How does a binder fit a surface where acidic and basic side chains lie among aromatic rings and exposed backbone? That is the problem posed by this site on a VOC family protein from Actinomycetes, and the binder here is a nanobody. All structures and binding effects below are inferred by computation, not observed.

Target: MTVAPQQSGVLRGIAVAVQDTAAAERLLGRVTDLPVTVRDGDRWTALEAGGLTVALTVTEELPGGAAVSLNVKVADVAAAHEELIAAGALSVMAPALTAHEERAAVRLGDSVVLSVYRSLPRQA

Starting nanobody: QLQLVESGGGLVQAGGSMRLSCAASRNFSYFAVGWHRQAPGKQRELVAKIYRGDPDYADSVKGRFTISRDNTKNTVYLQMNSLKVEDTAVYYCAAGFIFRANDYWGQGTQVTVSS

This is the structural model for those sequences.
């Protein structure tokens, strides 16, 4: 029996910390040909994988210094974060405005976070 | 590192217009860029953002503010028309990517709207 989530979030991306983003991109390119959509120096390289963004990055660029972030788009970041905490998750990032989005994150494991986000609203 | 410098702020009468600029130290055409503002004692709020030529606005400024990008000058603009006293704030430019925890922020430019 499936219990519907409070929100119907969509997994939109996976960000993975590596020691060397250029080397990781090169190795990945030996076995697959994913278009690069963003490259910001040695800190962030985003690849498109059939509607999913795969980002190669470093731990400093992920919430809580995680090695992996699962990134789920939700309708209401604060409500999603509150629900995850009530279910026993440890918060890593309380809901906050970023440059262009609202985002929060919780710990799924020692090195894995679940990030929830939404496009910032058009209301005051 | 990407450095952002805001300019164009100052004093303006209510009903007036002002254009803010956010100049980047290098090509940032792939970044999503947001204009935030913070009035004294209030939380920072996003008022406009632009990604790949697709702008979006907070309801409080819709129809009055226009965000635009000139990639040849590595600059994003915020055109503010029909200014109100409530628009008085320090305005910050921020640039980032979806999923990335760290953003780049400017130091801000003051906009003061007098009645």
């Amino acid at each position: 029996m499936t219990v519907a989530p409070q929100q119907s979030g969509v997994l939109r991306g996976i960000a993975v910390a590596v020691q060397d983003t250029a080397a990781a991109e090169r190795l990945l390119g030996r076995v697959t040909d994913l278009p690069v959509t963003v490259r910001d120096g040695d800190r962030w390289t985003a690849l498109e994988a059939g509607g999913l963004t795969v980002a190669l990055t470093v731990t400093e660029e992920l919430p809580g210094g995680a090695a992996v972030s699962l990134n789920v788009k939700v309708a209401d970041v604060a409500a999603a974060h509150e629900e995850l905490i009530a279910a026993g998750a440890l918060s890593v990032m309380a809901p906050a405005l970023t440059a262009h989005e609202e985002r929060a994150a919780v710990r799924l494991g020692d090195s894995v976070v679940l990030s929830v986000y939404r496009s910032l609203p058009r209301q005051a | 590192q990407l450095q952002l410098v805001e300019s164009g702020g100052g004093l303006v009468q209510a009903g007036g217009s002002m254009r803010l600029s956010c100049a980047a130290s290098r090509n940032f055409s792939y970044f999503a860029v947001g204009w935030h503002r913070q009035a004294p004692g209030k939380q920072r709020e996003l008022v406009a953002k632009i990604y790949r030529g697709d702008p979006d606005y907070a309801d409080s400024v819709k129809g009055r503010f226009t965000i635009s990008r000139d990639n040849t000058k590595n600059t994003v603009y915020l055109q503010m028309n029909s200014l109100k006293v409530e628009d008085t704030a320090v305005y910050y430019c921020a640039a980032g990517f979806i999923f990335r925890a760290n953003d780049y922020w400017g130091q801000g430019t003051q906009v003061t709207v007098s009645s």

Numbering is sequential along each chain, and mutated positions always belong to the binder. Each step modifies the best design so far, called the reference, and is compared with it.

Step 1 changes Y to D at position 30 and A to I at position 32, in CDR1. The tyrosine grazes target T37, and the alanine rests on target H100. The calculation favors the pair, which becomes the reference. D30 meets target V38, while I32 may cover target H100 more fully, though neither mutation is tested alone.

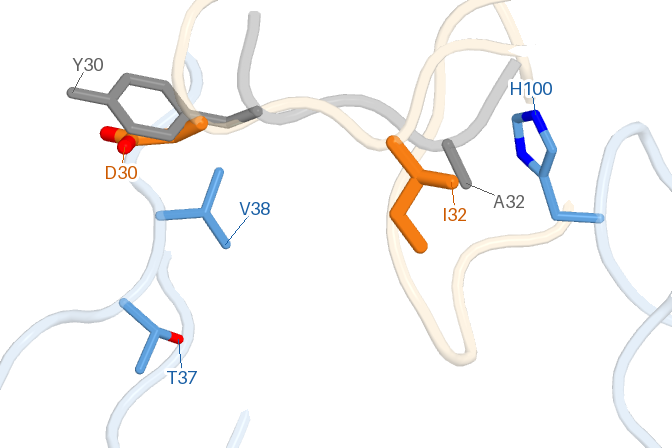
Y to D at 30 and A to I at 32, old side chains gray and new orange, with target T37, V38 and H100 in blue. The close-ups each come from a single predicted structure, whose polar contacts are dashed; the text counts only contacts that most of the models share.

Step 2 changes D to T at position 30, against target V38, and N to D at position 102, a CDR3 residue hydrogen-bonded to target E61. This is expected to hurt and is dropped. T30 keeps its contact, but D102 brings negative charge beside E61, so repulsion is the likelier cause.

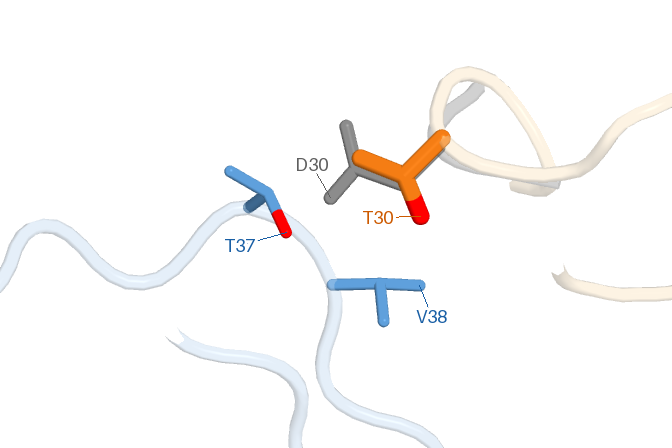
D to T at 30, near target T37 and V38.

Step 3 changes D to P at position 30, against target V38, and I to E at position 98, where CDR3 brushes target W44, E101 and Y117. The pair is expected to help and is carried forward. P30 still meets V38, while E98 forms a salt bridge with target R12 and a hydrogen bond to Y117, a plausible share of the gain.

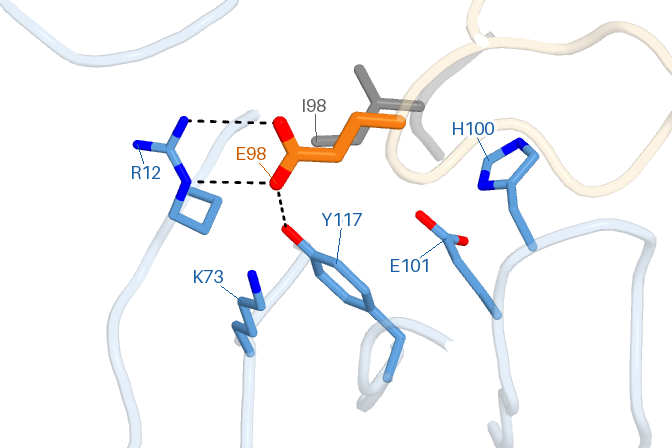
I to E at 98, near target R12, E101 and Y117.

Step 4 changes F to S at position 97, which lies against target V38, D40 and W44, and E to Q at position 98, the partner of target R12 and Y117. The calculation strongly disfavors this, so the reference stands. The nanobody shifts, and neither new residue holds a lasting contact. Serine is probably too small and polar to replace the ring, although the salt bridge goes too.

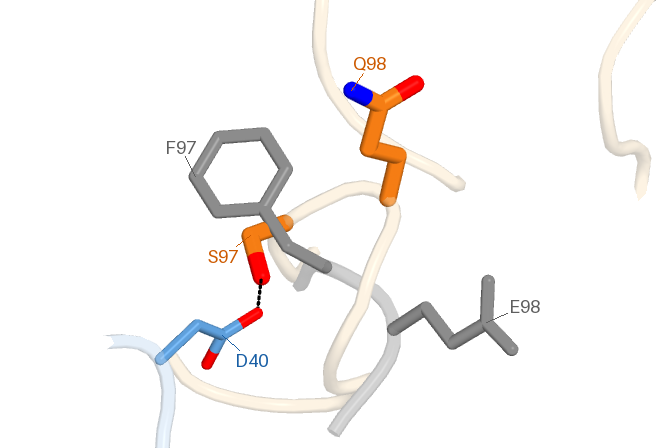
F to S at 97 and E to Q at 98 near target D40, with the old binder laid onto the new pose.

Step 5 changes K to E at position 49 in CDR2 and D to V at position 103 in CDR3. The old residues hydrogen-bond to the target backbone at L120 and A99, respectively. The variant is expected to hurt badly and is discarded. E49 touches target P121 and V103 touches A99, but both hydrogen bonds are gone, suggesting that contact alone cannot replace them.

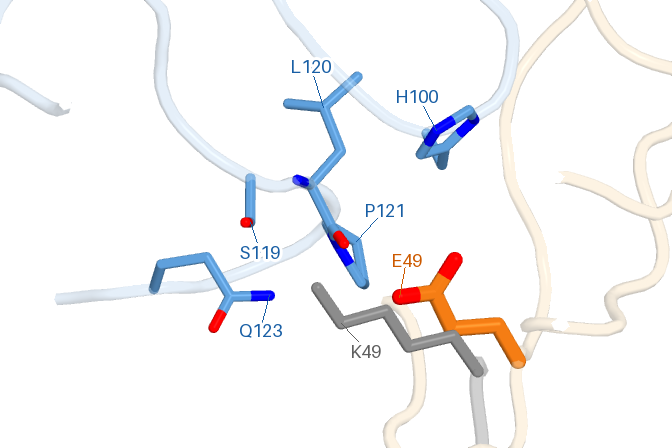
K to E at 49, near target H100, L120 and P121.

Step 6 changes I to R at position 32, E to D at position 98 and A to V at position 101. I32 rests on target H100, E98 pairs with target R12, and A101 skims target T98 and R103. The set is heavily disfavored and is dropped. R32 stays on H100 and V101 gains contact with target E61, L62 and P63. The shorter D98, however, trades its salt bridge for a hydrogen bond to H100 and sits near target E101, which may repel it.

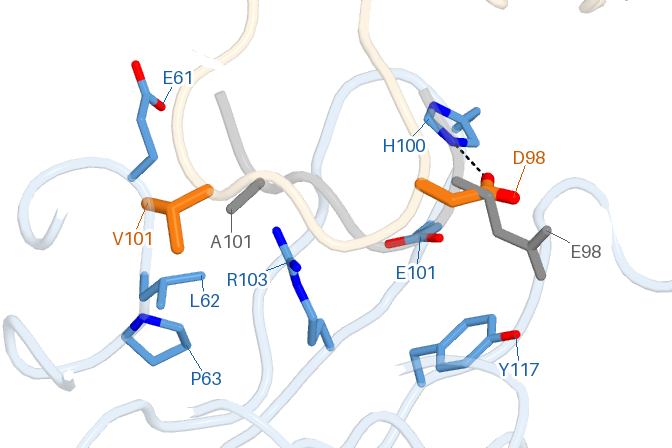
E to D at 98 and A to V at 101, with target E61, H100 and E101.

Step 7 changes E to M at position 98, F to L at position 99 and N to F at position 102. E98 and N102 engage target R12 and E61, respectively, while F99 nestles among target G13, W44, T53, N71 and Y117. The calculation strongly disfavors the trio, and none is kept. No reliable placement emerges, perhaps because polar bonds and aromatic packing are removed together.

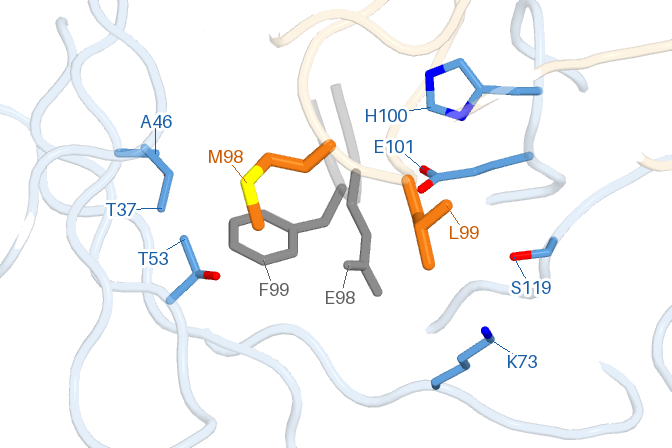
E to M at 98 and F to L at 99, laid onto the earlier pose near target T53, H100 and E101.

Step 8 changes R to E at position 100 and N to E at position 102. The arginine forms salt bridges with target D40 and E61, and the asparagine also bonds to E61. These mutations are expected to hurt greatly and are rejected. The binding geometry becomes uncertain, plausibly because acids would now face acids.

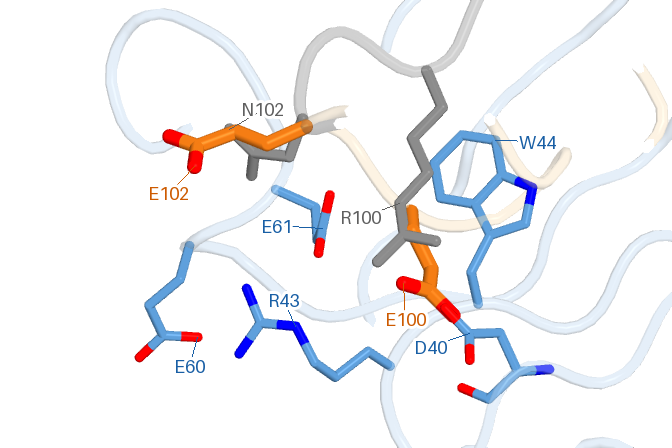
R to E at 100 and N to E at 102, laid onto the earlier pose near target D40, E60 and E61.

Step 9 changes Y to R at position 51, G to H at position 96 and E to I at position 98. Y51 has no stable partner, G96 grazes target H100, and E98 bonds to target R12 and Y117. The result is strongly disfavored, leaving the reference in place. The salt bridge is necessarily lost, but without a dependable model of the complex the cause stays open.

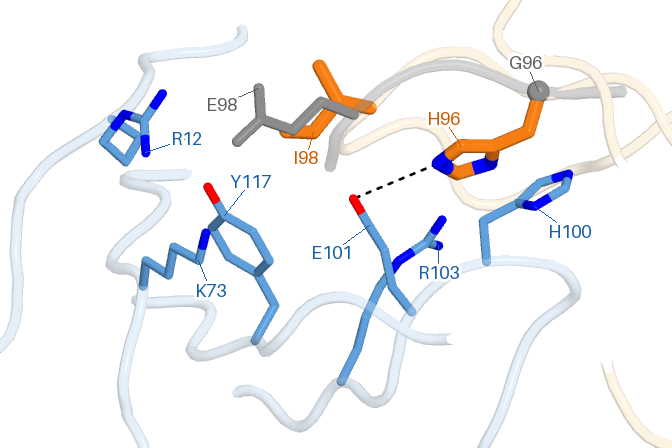
G to H at 96 and E to I at 98, with target R12, H100 and Y117.

Step 10 changes A to W at position 58, F to I at position 97 and E to Q at position 98. A58, in CDR2, just reaches target P121; F97 covers target V38, D40 and W44; E98 pairs with target R12. The calculation favors this set, making it the reference. W58 lies against target L120 and P121, I97 keeps the ring's partners, and Q98 makes only light contact. Apparently an aliphatic side chain can serve at 97, and the salt bridge is dispensable in this combination.

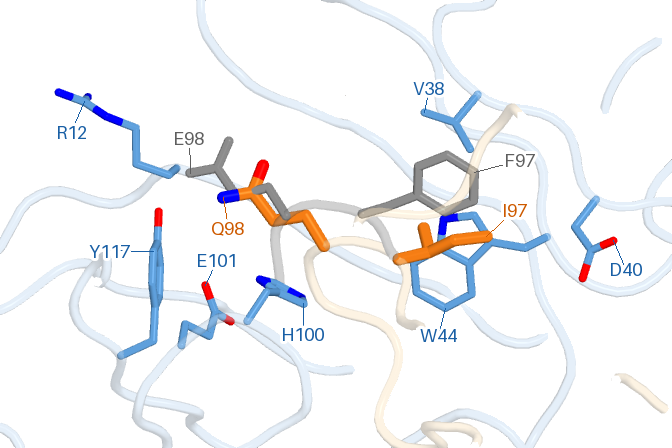
F to I at 97 and E to Q at 98, with target R12, V38, D40 and W44.

Step 11 changes G to H at position 96, which skims target A99 and H100, and A to F at position 101, which touches target L62 and P63 and shares a backbone hydrogen bond with target E61. The prediction hardly moves, and the reference stays. H96 hydrogen-bonds to target H100 and R103, while F101 reaches target V92 but loses the E61 bond. Gains and losses may cancel.

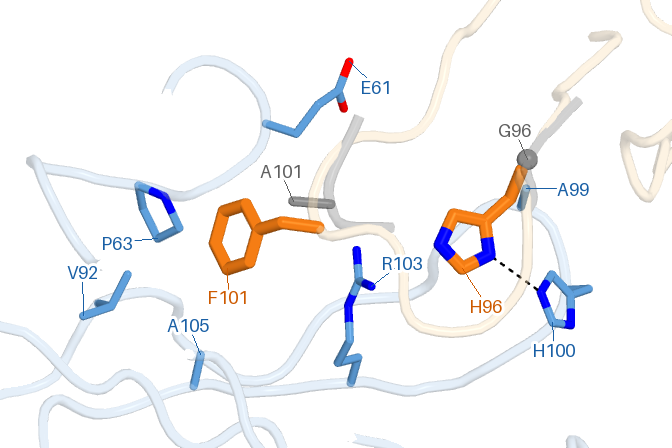
G to H at 96 and A to F at 101, with target P63, V92, H100 and R103.

Step 12 changes D to N at position 56, on target P121; G to T at position 96, near target A99 and H100; and F to Y at position 99, in the pocket around target G13. This is expected to hurt severely and is set aside. N56 bonds to target R122, T96 presses on A99 and H100, and Y99 bonds to target Y117 and the R12 backbone. Burying a hydroxyl may cost more than these bonds repay, and binder H36 and R44 also lose bonds to the target backbone.

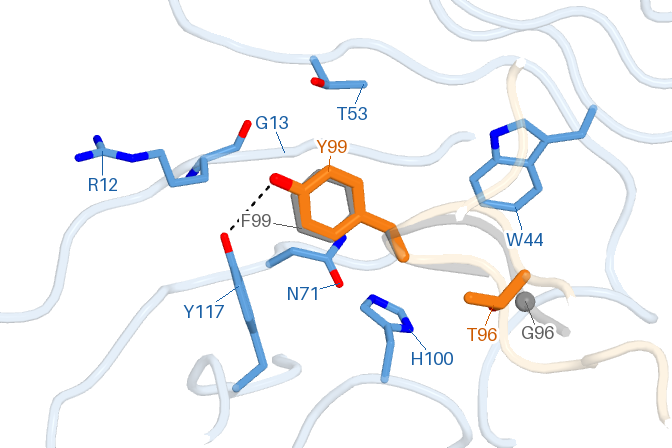
G to T at 96 and F to Y at 99, with target R12, G13, H100 and Y117.

Step 13 changes P to S at position 30, W to A at position 58 and A to F at position 101. Their respective target neighbors are V38 and R39, L120 and P121, and E61 through P63. The calculation has no clear preference, so nothing is adopted. S30 meets V38 and A58 gives up most of the tryptophan's contact, which F101 may offset against target M93, R103 and A105.

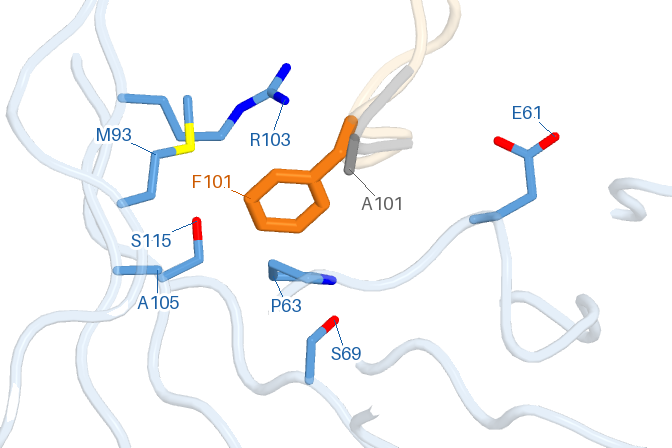
A to F at 101, near target P63, M93, R103 and A105.

Step 14 changes W to A at position 58, on target L120 and P121, and D to E at position 103, bonded to the target A99 backbone. The predicted effect is neutral, and the reference holds. A58 still touches P121, and E103 preserves the hydrogen bond, which probably explains why the longer acid is tolerated.

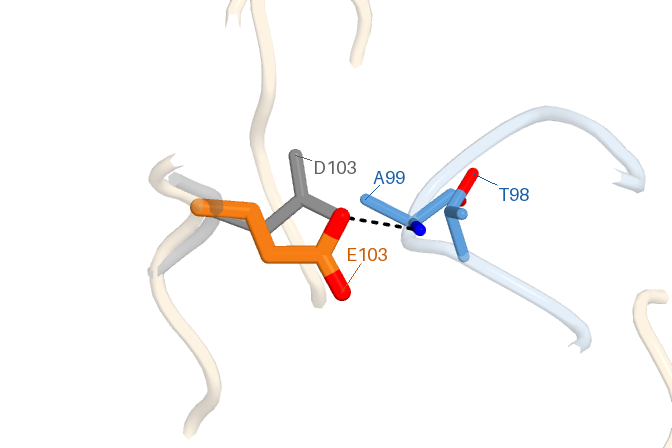
D to E at 103, beside target T98 and A99.

Step 15 changes I to T at position 97, against target V38, D40 and W44, and F to Y at position 99, in its pocket. The pair is strongly disfavored and is discarded. No trustworthy arrangement is found. Each mutation adds a hydroxyl to a nonpolar side chain, echoing steps 4 and 12, so both may contribute.

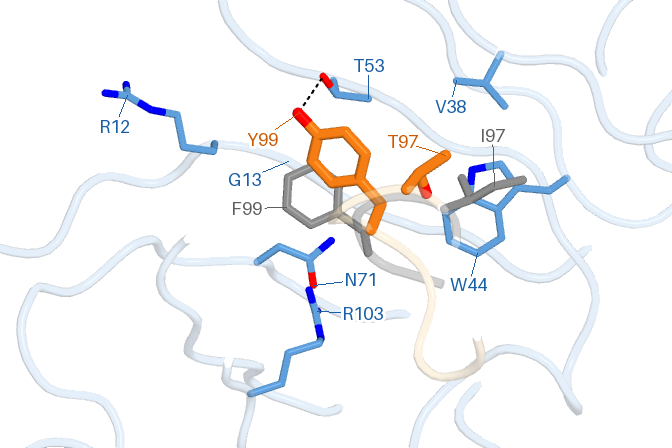
I to T at 97 and F to Y at 99, with target V38, W44, T53 and N71.

Step 16 changes R to G at position 52, a CDR2 residue bonded to the target T37 backbone, and W to A at position 58, on target L120 and P121. Predicted binding is about the same, and the reference is retained. G52 loses its hold and A58 only brushes P121, suggesting that these contacts contribute little.

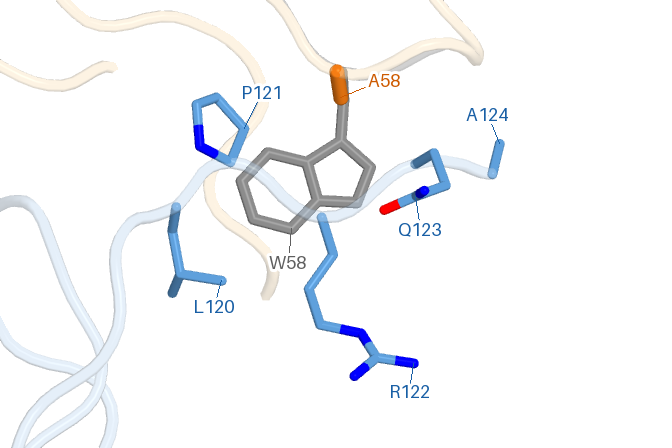
W to A at 58, beside target L120 and P121.

Step 17 changes I to T at position 32, on target H100, and F to W at position 99, in the pocket. The calculation rates this level with the reference, which stays. T32 keeps its contact, while W99 retains the pocket partners and adds a backbone hydrogen bond to target E101. The pocket seems able to accept a larger ring.

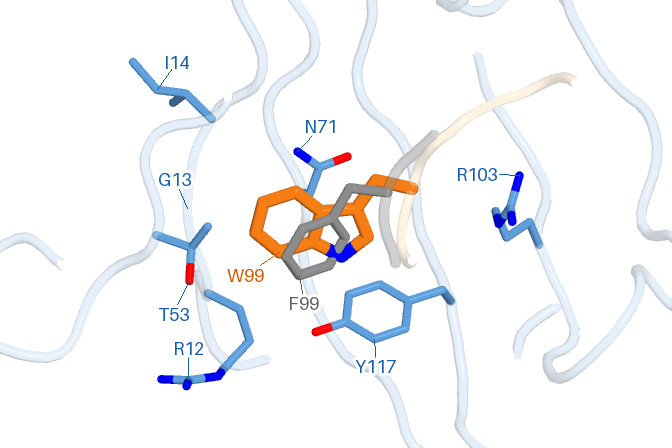
F to W at 99, among target R12, G13, T53, N71 and Y117.

Step 18 changes I to T at position 32, R to G at position 52 and W to A at position 58, whose target partners include H100, T37 and L120, respectively. This is expected neither to help nor to hurt, and is not adopted. T32 stays on H100 while the other contacts fade, again implying that they matter little.

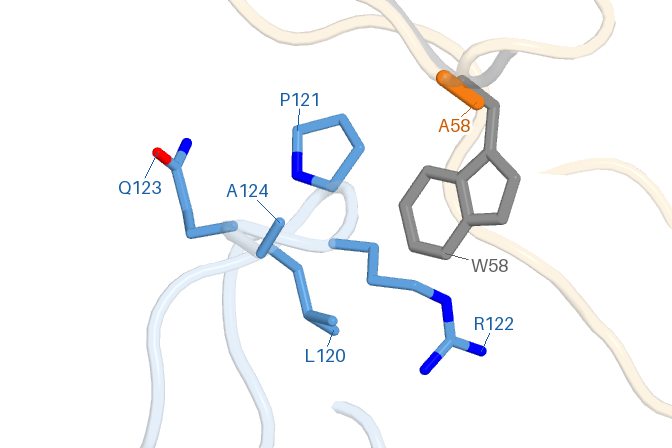
W to A at 58, along target L120 through A124.

Step 19 changes R to Y at position 26, Y to F at position 57 and R to S at position 100. Both arginines form salt bridges with target D40, R100 also pairs with target E61, and Y57 grazes target P121. The calculation heavily disfavors the variant. F57 has no lasting contact, Y26 hydrogen-bonds to D40 and S100 to E61. Neutral donors seem poor substitutes for positive charge here.

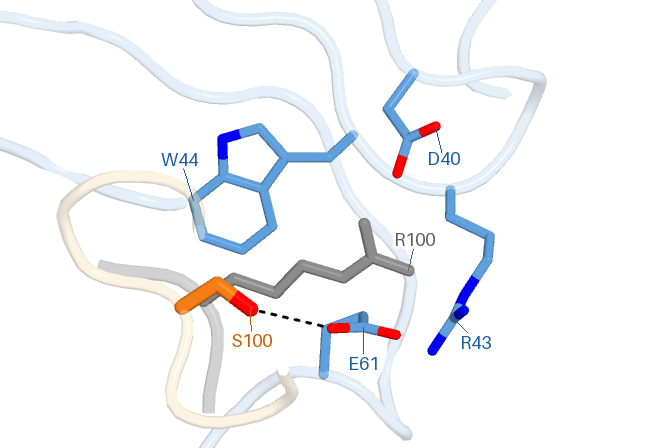
R to S at 100, with target D40, R43, W44 and E61.

The best design overall comes from step 10 and is strongly favored over the start. It carries P30, I32, W58, I97 and Q98.

Final nanobody: QLQLVESGGGLVQAGGSMRLSCAASRNFSPFIVGWHRQAPGKQRELVAKIYRGDPDYWDSVKGRFTISRDNTKNTVYLQMNSLKVEDTAVYYCAAGIQFRANDYWGQGTQVTVSS

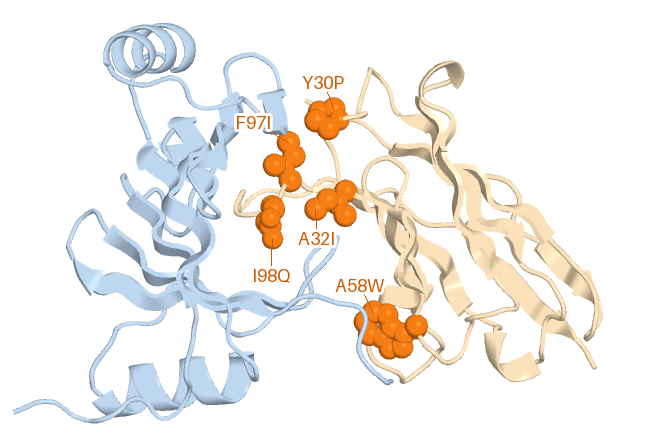
The final complex, with the target pale blue, the binder pale orange and side chains that differ from the start as orange spheres.

The predictions favor an interface built around CDR3, though grouped mutations make each assignment an inference. Binder position 97 suits a hydrophobic side chain, F or I, against target V38 and W44. Position 99 suits F or W in the pocket lined by target G13, T53, N71 and Y117. Target D40 and E61 call for arginine at binder position 100, perhaps also at 26, and a neutral hydrogen-bonding residue such as N at 102. Binder K49 and an acid at 103 secure the backbone of the target's loops.

Binder positions 30, 52, 58 and 101 are more forgiving, and the preference at 98 depends on the accompanying mutations. The calculation argues against small polar residues at 97, tyrosine at 99, acids at 49, 100 or 102, and a side chain at 103 that cannot hydrogen-bond.